The binder, a nanobody, covered a patch of β-strands and adjoining loops, bordered by helices, on ribosome-binding factor A from Gammaproteobacteria. All structures and binding effects described here were computed, not measured.

Target sequence: MPRDYPRTRRVGEQIQRELAMLVREQIKDPRLGMTTVSAVQVSRDFSHAKVYVTVLGEPEVQRQSLQVLRRAAGFLRHELGRRMLIRTVPELHFVYDESIERGSRLSDLIEQAVTEDKARHRD

Starting nanobody: EVQLVESGGGLVQPGGSLRLSCAASGRTFSNYDMAWYRQAPGKGRELVAGIWSDGSPAYADSVKGRFTISRDNAKNTLYLQMNSLRPEDTAVYYCAAQHDPSVGPDPGGGGGKLYWGQGTLVTVSS

Backbone model:
């Protein structure tokens, strides 16, 4: 299968930066807590984006904030299209970033790279 | 081990001012989002003001224009300047911190753990 990881990664990173600004500046709902967009994963056809968020607060603040973001998804998608020069603006699917799972996944990737590097330097 | 210690609370008259401090220890908090929460008697904790790791602030509508959040990363300290205090600001104020996941994994392995201080009491009364 052809690998298109660099393109989806670059678009995902740009969406992450734009959404971080949009959420901070444009969502005026008082139920929205202190939200951080931690990652964006864009589908290979660029039609969908999974948007990982965290919220500084107790679980009920986290749930309320996620509901606010999901209700605002259409508005945020529209504003994203005005800021980015992309042919297809993906549908936004907000999910809470389970930090333990993400941390474990990132740690696994780092460990793999370190292990592979050490193997190449073996005498 | 991470510790947050609040100070600066006290009794103040309506219209007065207080400055709260939160000293963080155990690690450098420059990559942490930080916030002040408060809890009035019989109520849940509510966000008062937050400051992301990049220094951007946010405020609850009830305190906008009256409170200013700031951080000093060199001193590992979070501040809340509270002006024009009102009786409804009476609460225990808590410092909170959470690692910013957008800068990488939590170096302590806590997976986005939310750290809390013990709280400092602010009473606004005549």
């Amino acid at each position: 299968m052809p690998r298109d990881y660099p393109r989806t990664r670059r678009v995902g990173e740009q969406i992450q930066r734009e959404l971080a600004m949009l959420v901070r500046e444009q969502i005026k709902d008082p139920r929205l807590g202190m939200t951080t967009v931690s990652a964006v994963q864009v589908s290979r056809d660029f039609s969908h984006a999974k948007v990982y968020v965290t919220v500084l607060g107790e679980p009920e603040v986290q749930r309320q904030s996620l509901q606010v973001l999901r209700r605002a998804a259409g508005f945020l998608r529209h504003e994203l299209g005005r800021r980015m020069l992309i042919r297809t603006v993906p549908e936004l699917h907000f999910v809470y970033d389970e930090s333990i799972e993400r941390g474990s996944r990132l740690s696994d990737l780092i460990e793999q790279a370190v292990t592979e590097d050490k193997a190449r330097h073996r005498d | 081990e991470v510790q947050l210690v609040e100070s600066g609370g006290g009794l103040v008259q309506p219209g007065g001012s207080l400055r709260l401090s939160c000293a963080a220890s155990g690690r450098t908090f420059s990559n942490y989002d930080m916030a002040w929460y408060r809890q009035a008697p019989g109520k849940g904790r509510e966000l008062v003001a937050g400051i992301w790791s990049d220094g951007s602030p946010a405020y609850a509508d009830s305190v906008k224009g009256r409170f200013t959040i700031s951080r000093d990363n060199a001193k590992n300290t979070l501040y809340l300047q509270m002006n024009s205090l009102r009786p409804e600001d009476t609460a225990v104020y808590y410092c909170a911190a959470q690692h910013d996941p957008s800068v990488g994994p939590d170096p302590g392995g806590g997976g986005g753990k939310l750290y809390w201080g013990q709280g400092t009491l602010v009473t606004v009364s005549s």

Numbering runs sequentially along each chain rather than by an antibody scheme, and residues belong to the nanobody unless marked as the target's.

In the starting design, the first lead, A35, Q98 and L114 surrounded target L56, whose backbone hydrogen-bonded to Y37. D33, W52 and P101 met the strands around target T36, while D54 and R45 formed salt bridges with target R24 and E58, respectively.

## Variant 1

Together, D54S, Q98F, P105Y and L114V seemed to leave predicted affinity far lower. The original residues had supplied the salt bridge to target R24 and packing against target L56 and G57. No reliable binding pose emerged, and the four effects could not be separated.

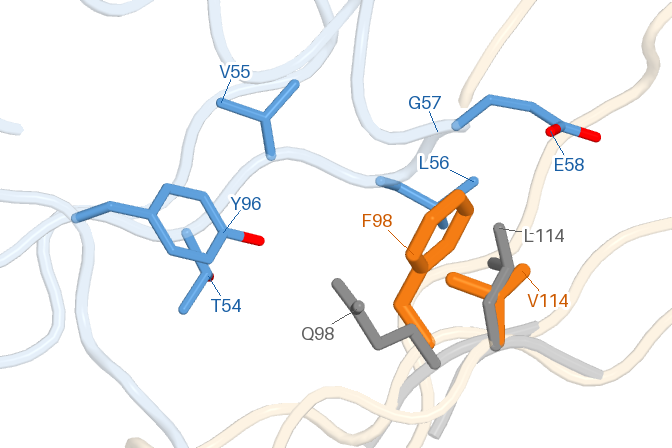
Q98F and L114V overlaid on the lead's pose, with old side chains gray, new ones orange and target residues, including L56 and G57, blue. Each close-up shows one of several predicted models, with close polar atoms joined by dashes; only those that persist from model to model count as bonds in the text.

## Variant 2

The thing to know about M34Q, D54Y, S102N and G112L was that they greatly weakened the modelled interaction. Only D54 had made a substantial contact, so its lost charge was a plausible cause, though there was no dependable structure to inspect.

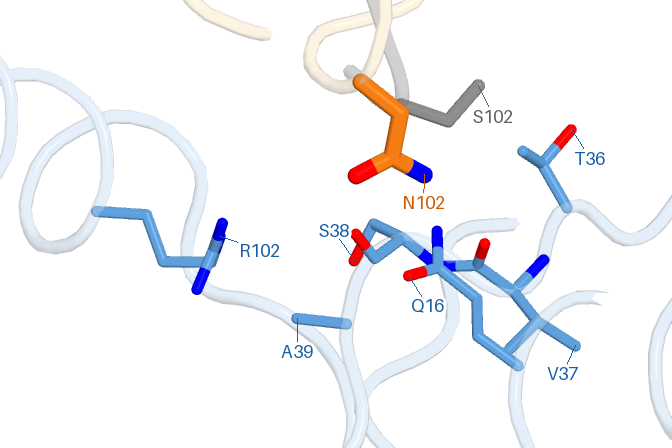
S102N superimposed on the lead's pose near target Q16, T36 and V37.

## Variant 3

K113Y was classified by prediction as strongly affinity-reducing. This CDR3 lysine had no steady target partner, yet the tyrosine variant could not be placed with confidence. The contacts did not explain the loss.

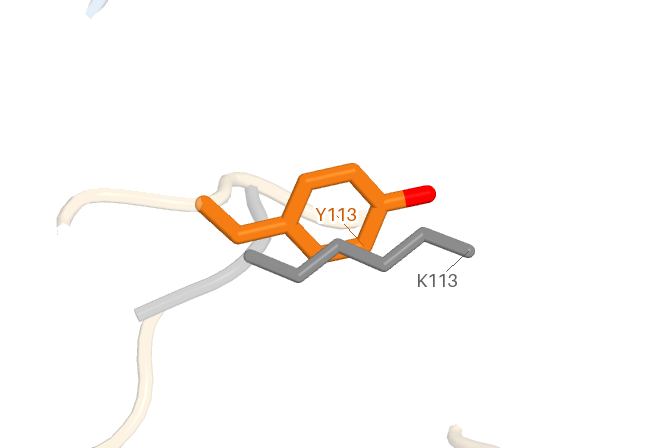
K113Y on the lead's pose, with no target residue close enough to draw.

## Variant 4

In brief, A35G, D54E, S56P and D100N seemed to hurt predicted binding badly, leaving the pose uncertain. Glycine removed the methyl group that had rested on target L56, and glutamate lengthened the acidic partner of target R24. Either might have mattered, as might proline's constraint on CDR2.

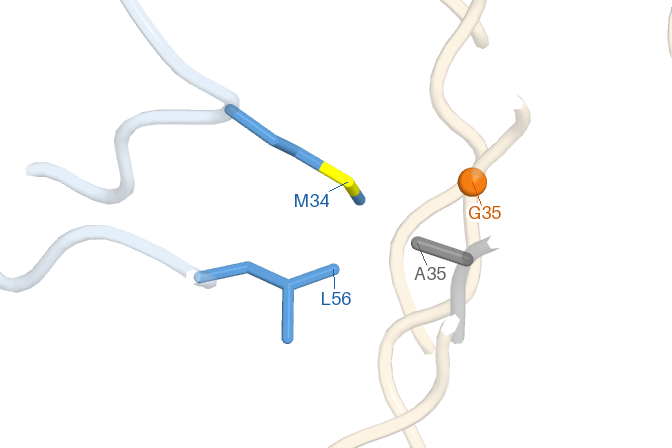
A35G beside target M34 and L56.

## Variant 5

G111E appeared to leave computed affinity about where it was. The glycine in CDR3 had grazed target I100, and glutamate packed against target S99, but P101 lost its packing on target T36. Gain and loss may have cancelled, and the replacement was not kept.

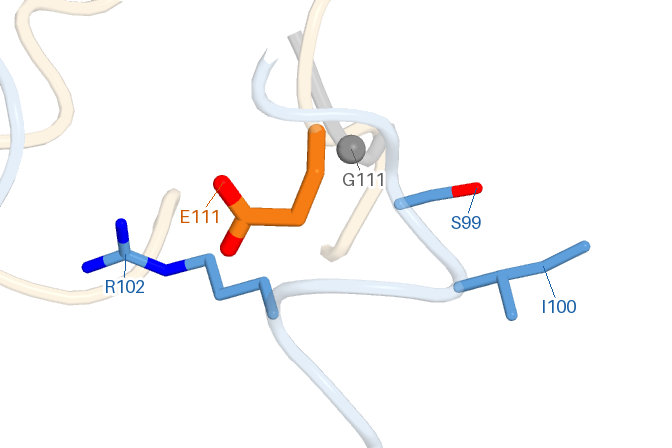
G111E with target S99, I100 and R102.

## Variant 6

The main point about M34L was that it strengthened the predicted interaction. Leucine, like methionine, only brushed target M34 and L56, but elsewhere S56 gained a hydrogen bond to target R24. The benefit may therefore have been indirect, perhaps through the seating of CDR1. This variant became the current lead.

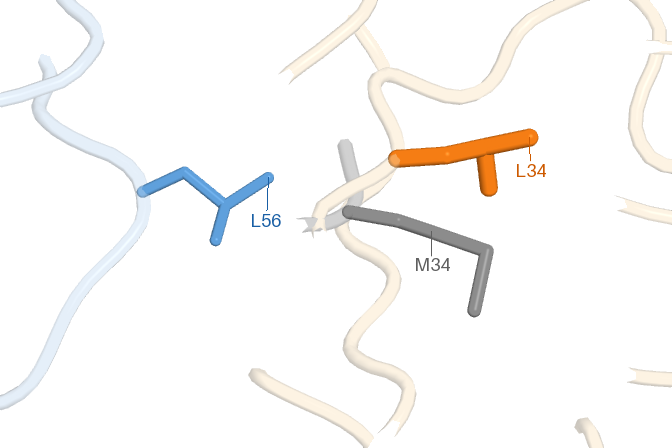
The nanobody's M34L replacement near target L56.

## Variant 7

The set W52L, D54E, G110Y and L114H was classed as sharply reducing predicted affinity, and gave no trustworthy pose. W52 had packed against target R24, M34 and T35 and hydrogen-bonded to target T35 and T36. Leucine offered less surface and no side-chain donor, although the other replacements could also have contributed.

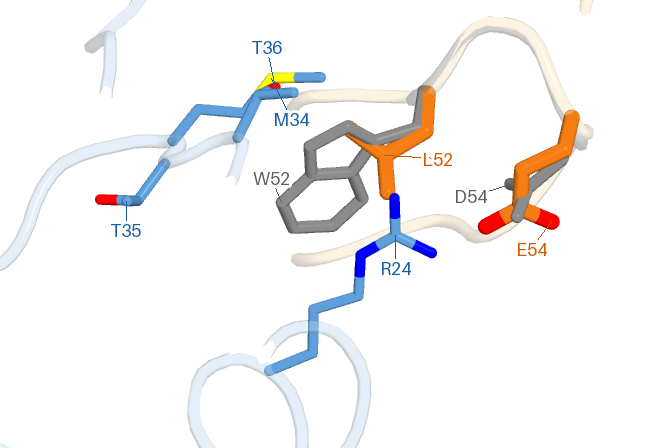
W52L and D54E overlaid on the lead's pose by target R24, M34, T35 and T36.

## Variant 8

In short, Q98Y seemed to hurt modelled binding severely. Glutamine had packed against target L56, and tyrosine kept that contact while adding target T54. The contacts alone did not account for the drop; possibly a rigid aromatic ring fitted poorly at this central CDR3 position.

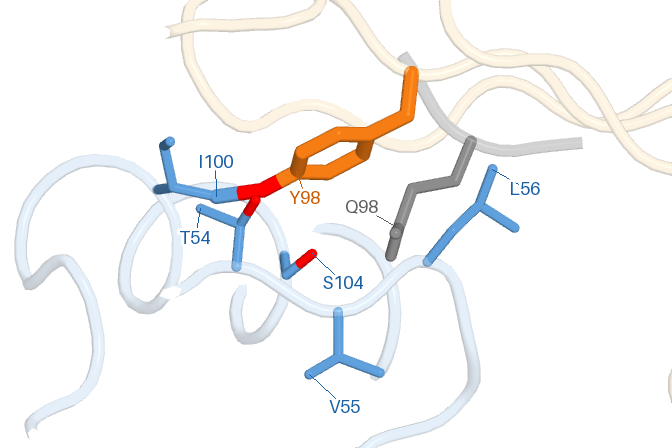
Q98Y among target T54, V55 and L56.

## Variant 9

L34I, D54S, Q98G and K113T appeared to leave expected affinity much lower, with no convincing pose. Serine could not form the salt bridge to target R24, and glycine had no side chain to lay against target L56. Both were reasonable suspects, but neither was isolated.

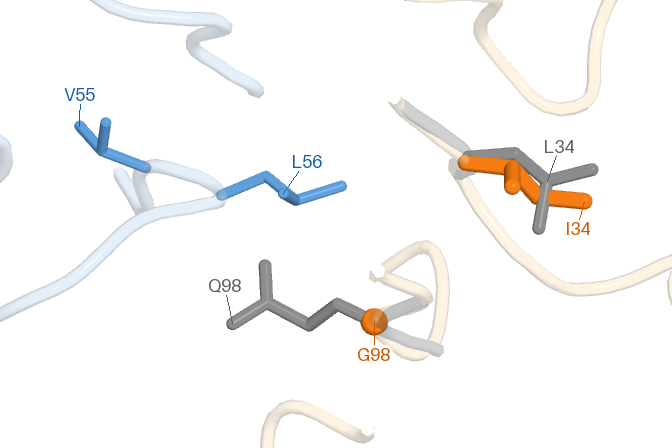
Q98G and L34I on the lead's pose beside target V55 and L56.

## Variant 10

What mattered about W52E was that it drastically weakened the computed interaction, and the complex could no longer be modelled reliably. This single replacement suggested that CDR2 depended on the broad indole ring, which combined packing on target R24 and M34 with hydrogen bonding to the neighbouring strand. A smaller, charged glutamate was unlikely to do both.

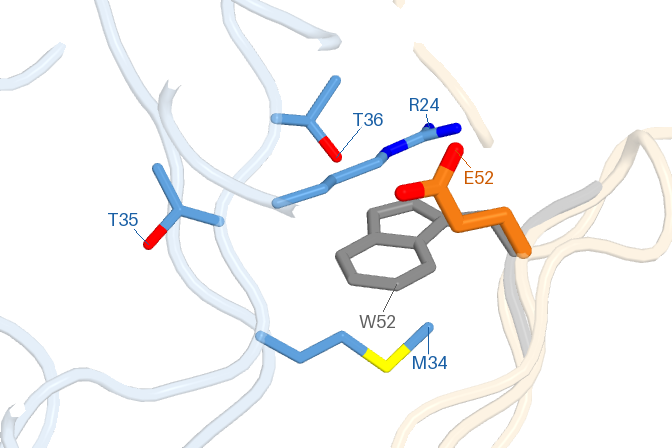
W52E superimposed on the lead's pose against target R24, M34, T35 and T36.

## Variant 11

For S102M, the predicted classification was affinity-reducing. Serine had lightly touched target Q16, T36 and V37, whereas methionine packed against target S38. However, hydrogen bonds disappeared from D33 to target T36, W52 to the target T35 backbone, and S56 to target R24. The longer side chain may have bought its contact by shifting the surrounding interface.

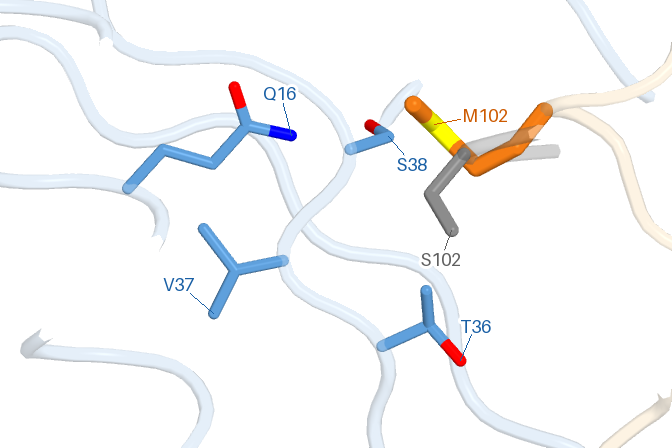
S102M with target Q16, T36, V37 and S38.

## Variant 12

Put simply, D54Y seemed to hurt predicted binding greatly, and no credible pose remained. Aspartate had paired with the positive charge of target R24 on a helix. Neutral, bulky tyrosine could not replace that salt bridge, which probably explained the loss and perhaps contributed in variant 2.

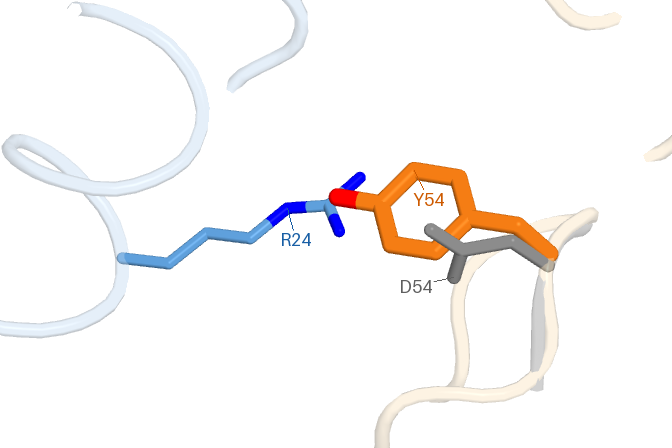
D54Y overlaid on the lead's pose opposite target R24.

## Variant 13

It seemed that L114T left predicted affinity higher. Threonine preserved leucine's packing on target L56 and G57 and added a hydrogen bond to the target G57 backbone, so its hydroxyl plausibly suited this loop.

Elsewhere, Y37 gained packing on target G57, R45 gained packing on target E58, and Q98 hydrogen-bonded to target T54, although S56 lost its bond to target R24. The current lead now carried M34L and L114T.

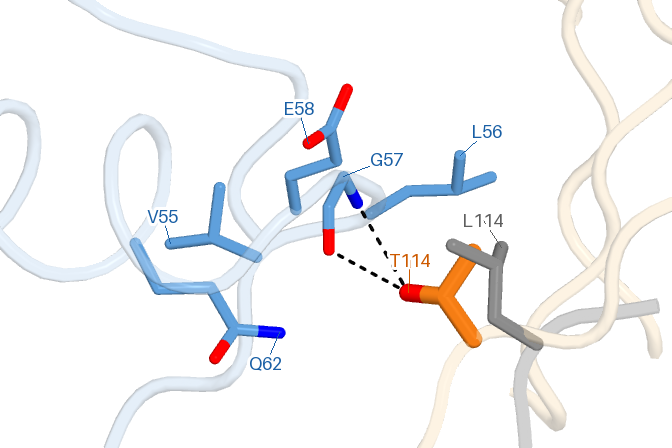
L114T beside target L56, G57 and E58.

## Variant 14

The thing to note about A35Y, D54N, P101I and G109E was that they weakened the modelled interaction severely, leaving no secure pose. Tyrosine may have crowded target L56, asparagine removed the charge facing target R24, and isoleucine replaced the proline lying across target T36, S38 and T54. Their separate shares were unknown.

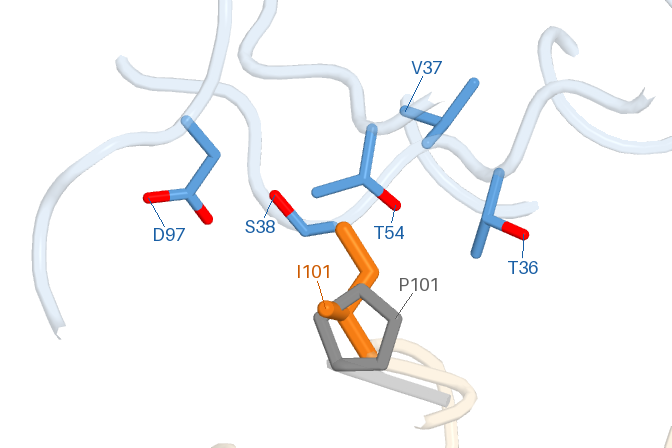
P101I on the lead's pose over target T36, S38 and T54.

## Variant 15

G50I, P101T, S102R and G112N together were predicted to be strongly affinity-reducing. In the current lead, P101 rested on the target strands and the G112 backbone hydrogen-bonded to target Y96. Replacing both proline and glycine might have reshaped CDR3, but the pose was too uncertain to tell.

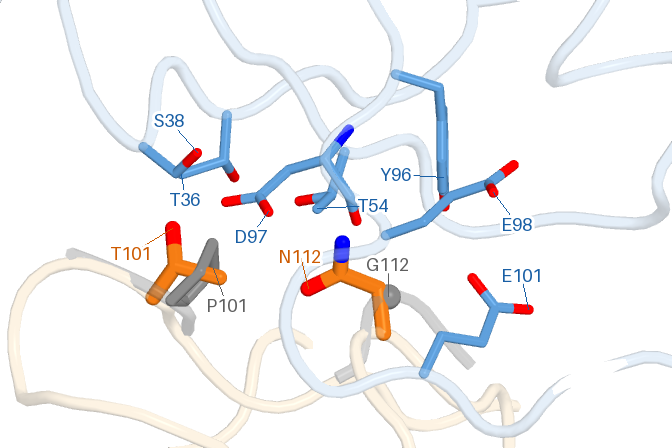
G112N and P101T overlaid on the lead's pose near target T36, S38, T54 and Y96.

## Variant 16

Taken together, T28G, D33N, H99W and G112F seemed to help predicted binding. Position 112 exchanged its backbone hydrogen bond to target Y96 for phenylalanine packing on target T54, D97 and S99. N33 kept aspartate's hydrogen bond to target T36, and positions 28 and 99 had no steady target contact before or after.

The new aromatic packing was a plausible explanation, but no variant isolated it. All four replacements entered the current lead.

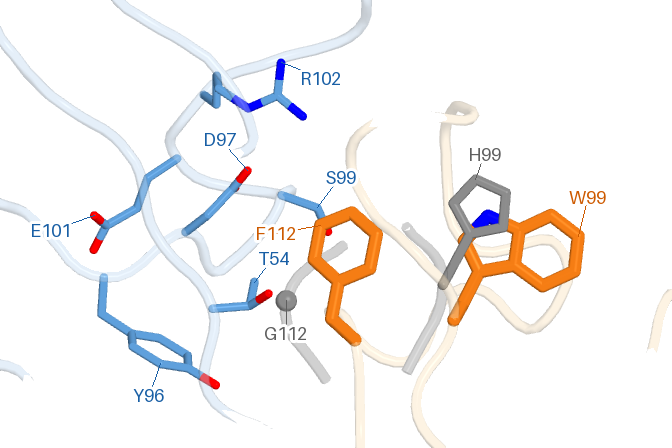
G112F and H99W with target T54, Y96, D97 and S99.

## Variant 17

Q98F, P101Q, S102Y and G111Q appeared to leave computed affinity far lower, without a reliable pose. By now Q98 hydrogen-bonded to target T54 and the target V55 backbone, which a phenylalanine side chain could not do. Losing the proline's fit against the strands may have added to the cost.

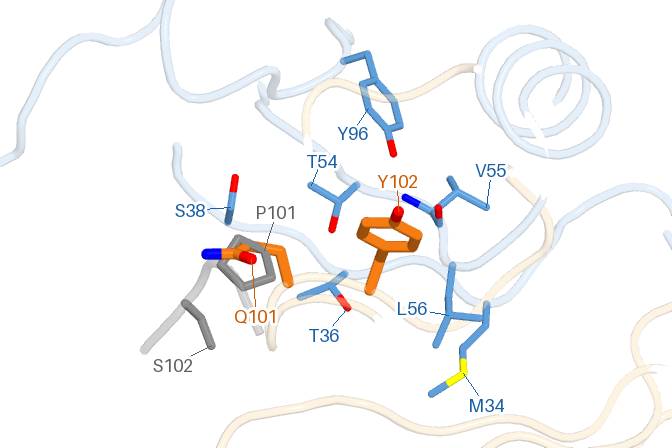
P101Q and S102Y superimposed on the lead's pose near target T36, S38 and T54.

## The best design and the target's preferences

Variant 16 was the best overall, with predicted binding far better than the start and a confidently modelled interface. It carried T28G, D33N, M34L, H99W, G112F and L114T.

Final nanobody: EVQLVESGGGLVQPGGSLRLSCAASGRGFSNYNLAWYRQAPGKGRELVAGIWSDGSPAYADSVKGRFTISRDNAKNTLYLQMNSLRPEDTAVYYCAAQWDPSVGPDPGGGGFKTYWGQGTLVTVSS

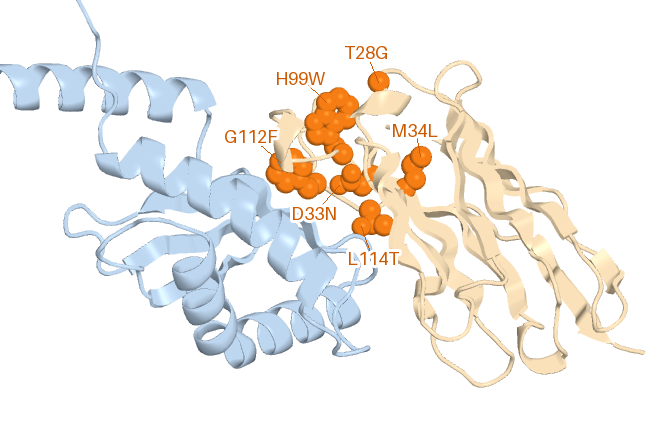
The whole final complex, with the target pale blue, the nanobody pale orange and side chains that differ from the start as orange spheres.

The predictions favored a binder that enclosed target L56 while hydrogen-bonding to the nearby backbone, using small A35, aromatic Y37, polar Q98, and threonine rather than leucine at 114. R45 and W116 met target E58. Across the strands, the favored design had a hydrogen-bonding side chain at 33, compact P101 and, as part of a joint change, aromatic F112. Toward target R24 and M34, it had tryptophan at 52 and aspartate at 54.

The predictions argued against glutamate at 52, tyrosine at 54, 98 or 113, and methionine at 102. Extra packing alone was no assurance of better predicted binding, especially when it came at the expense of established hydrogen bonds.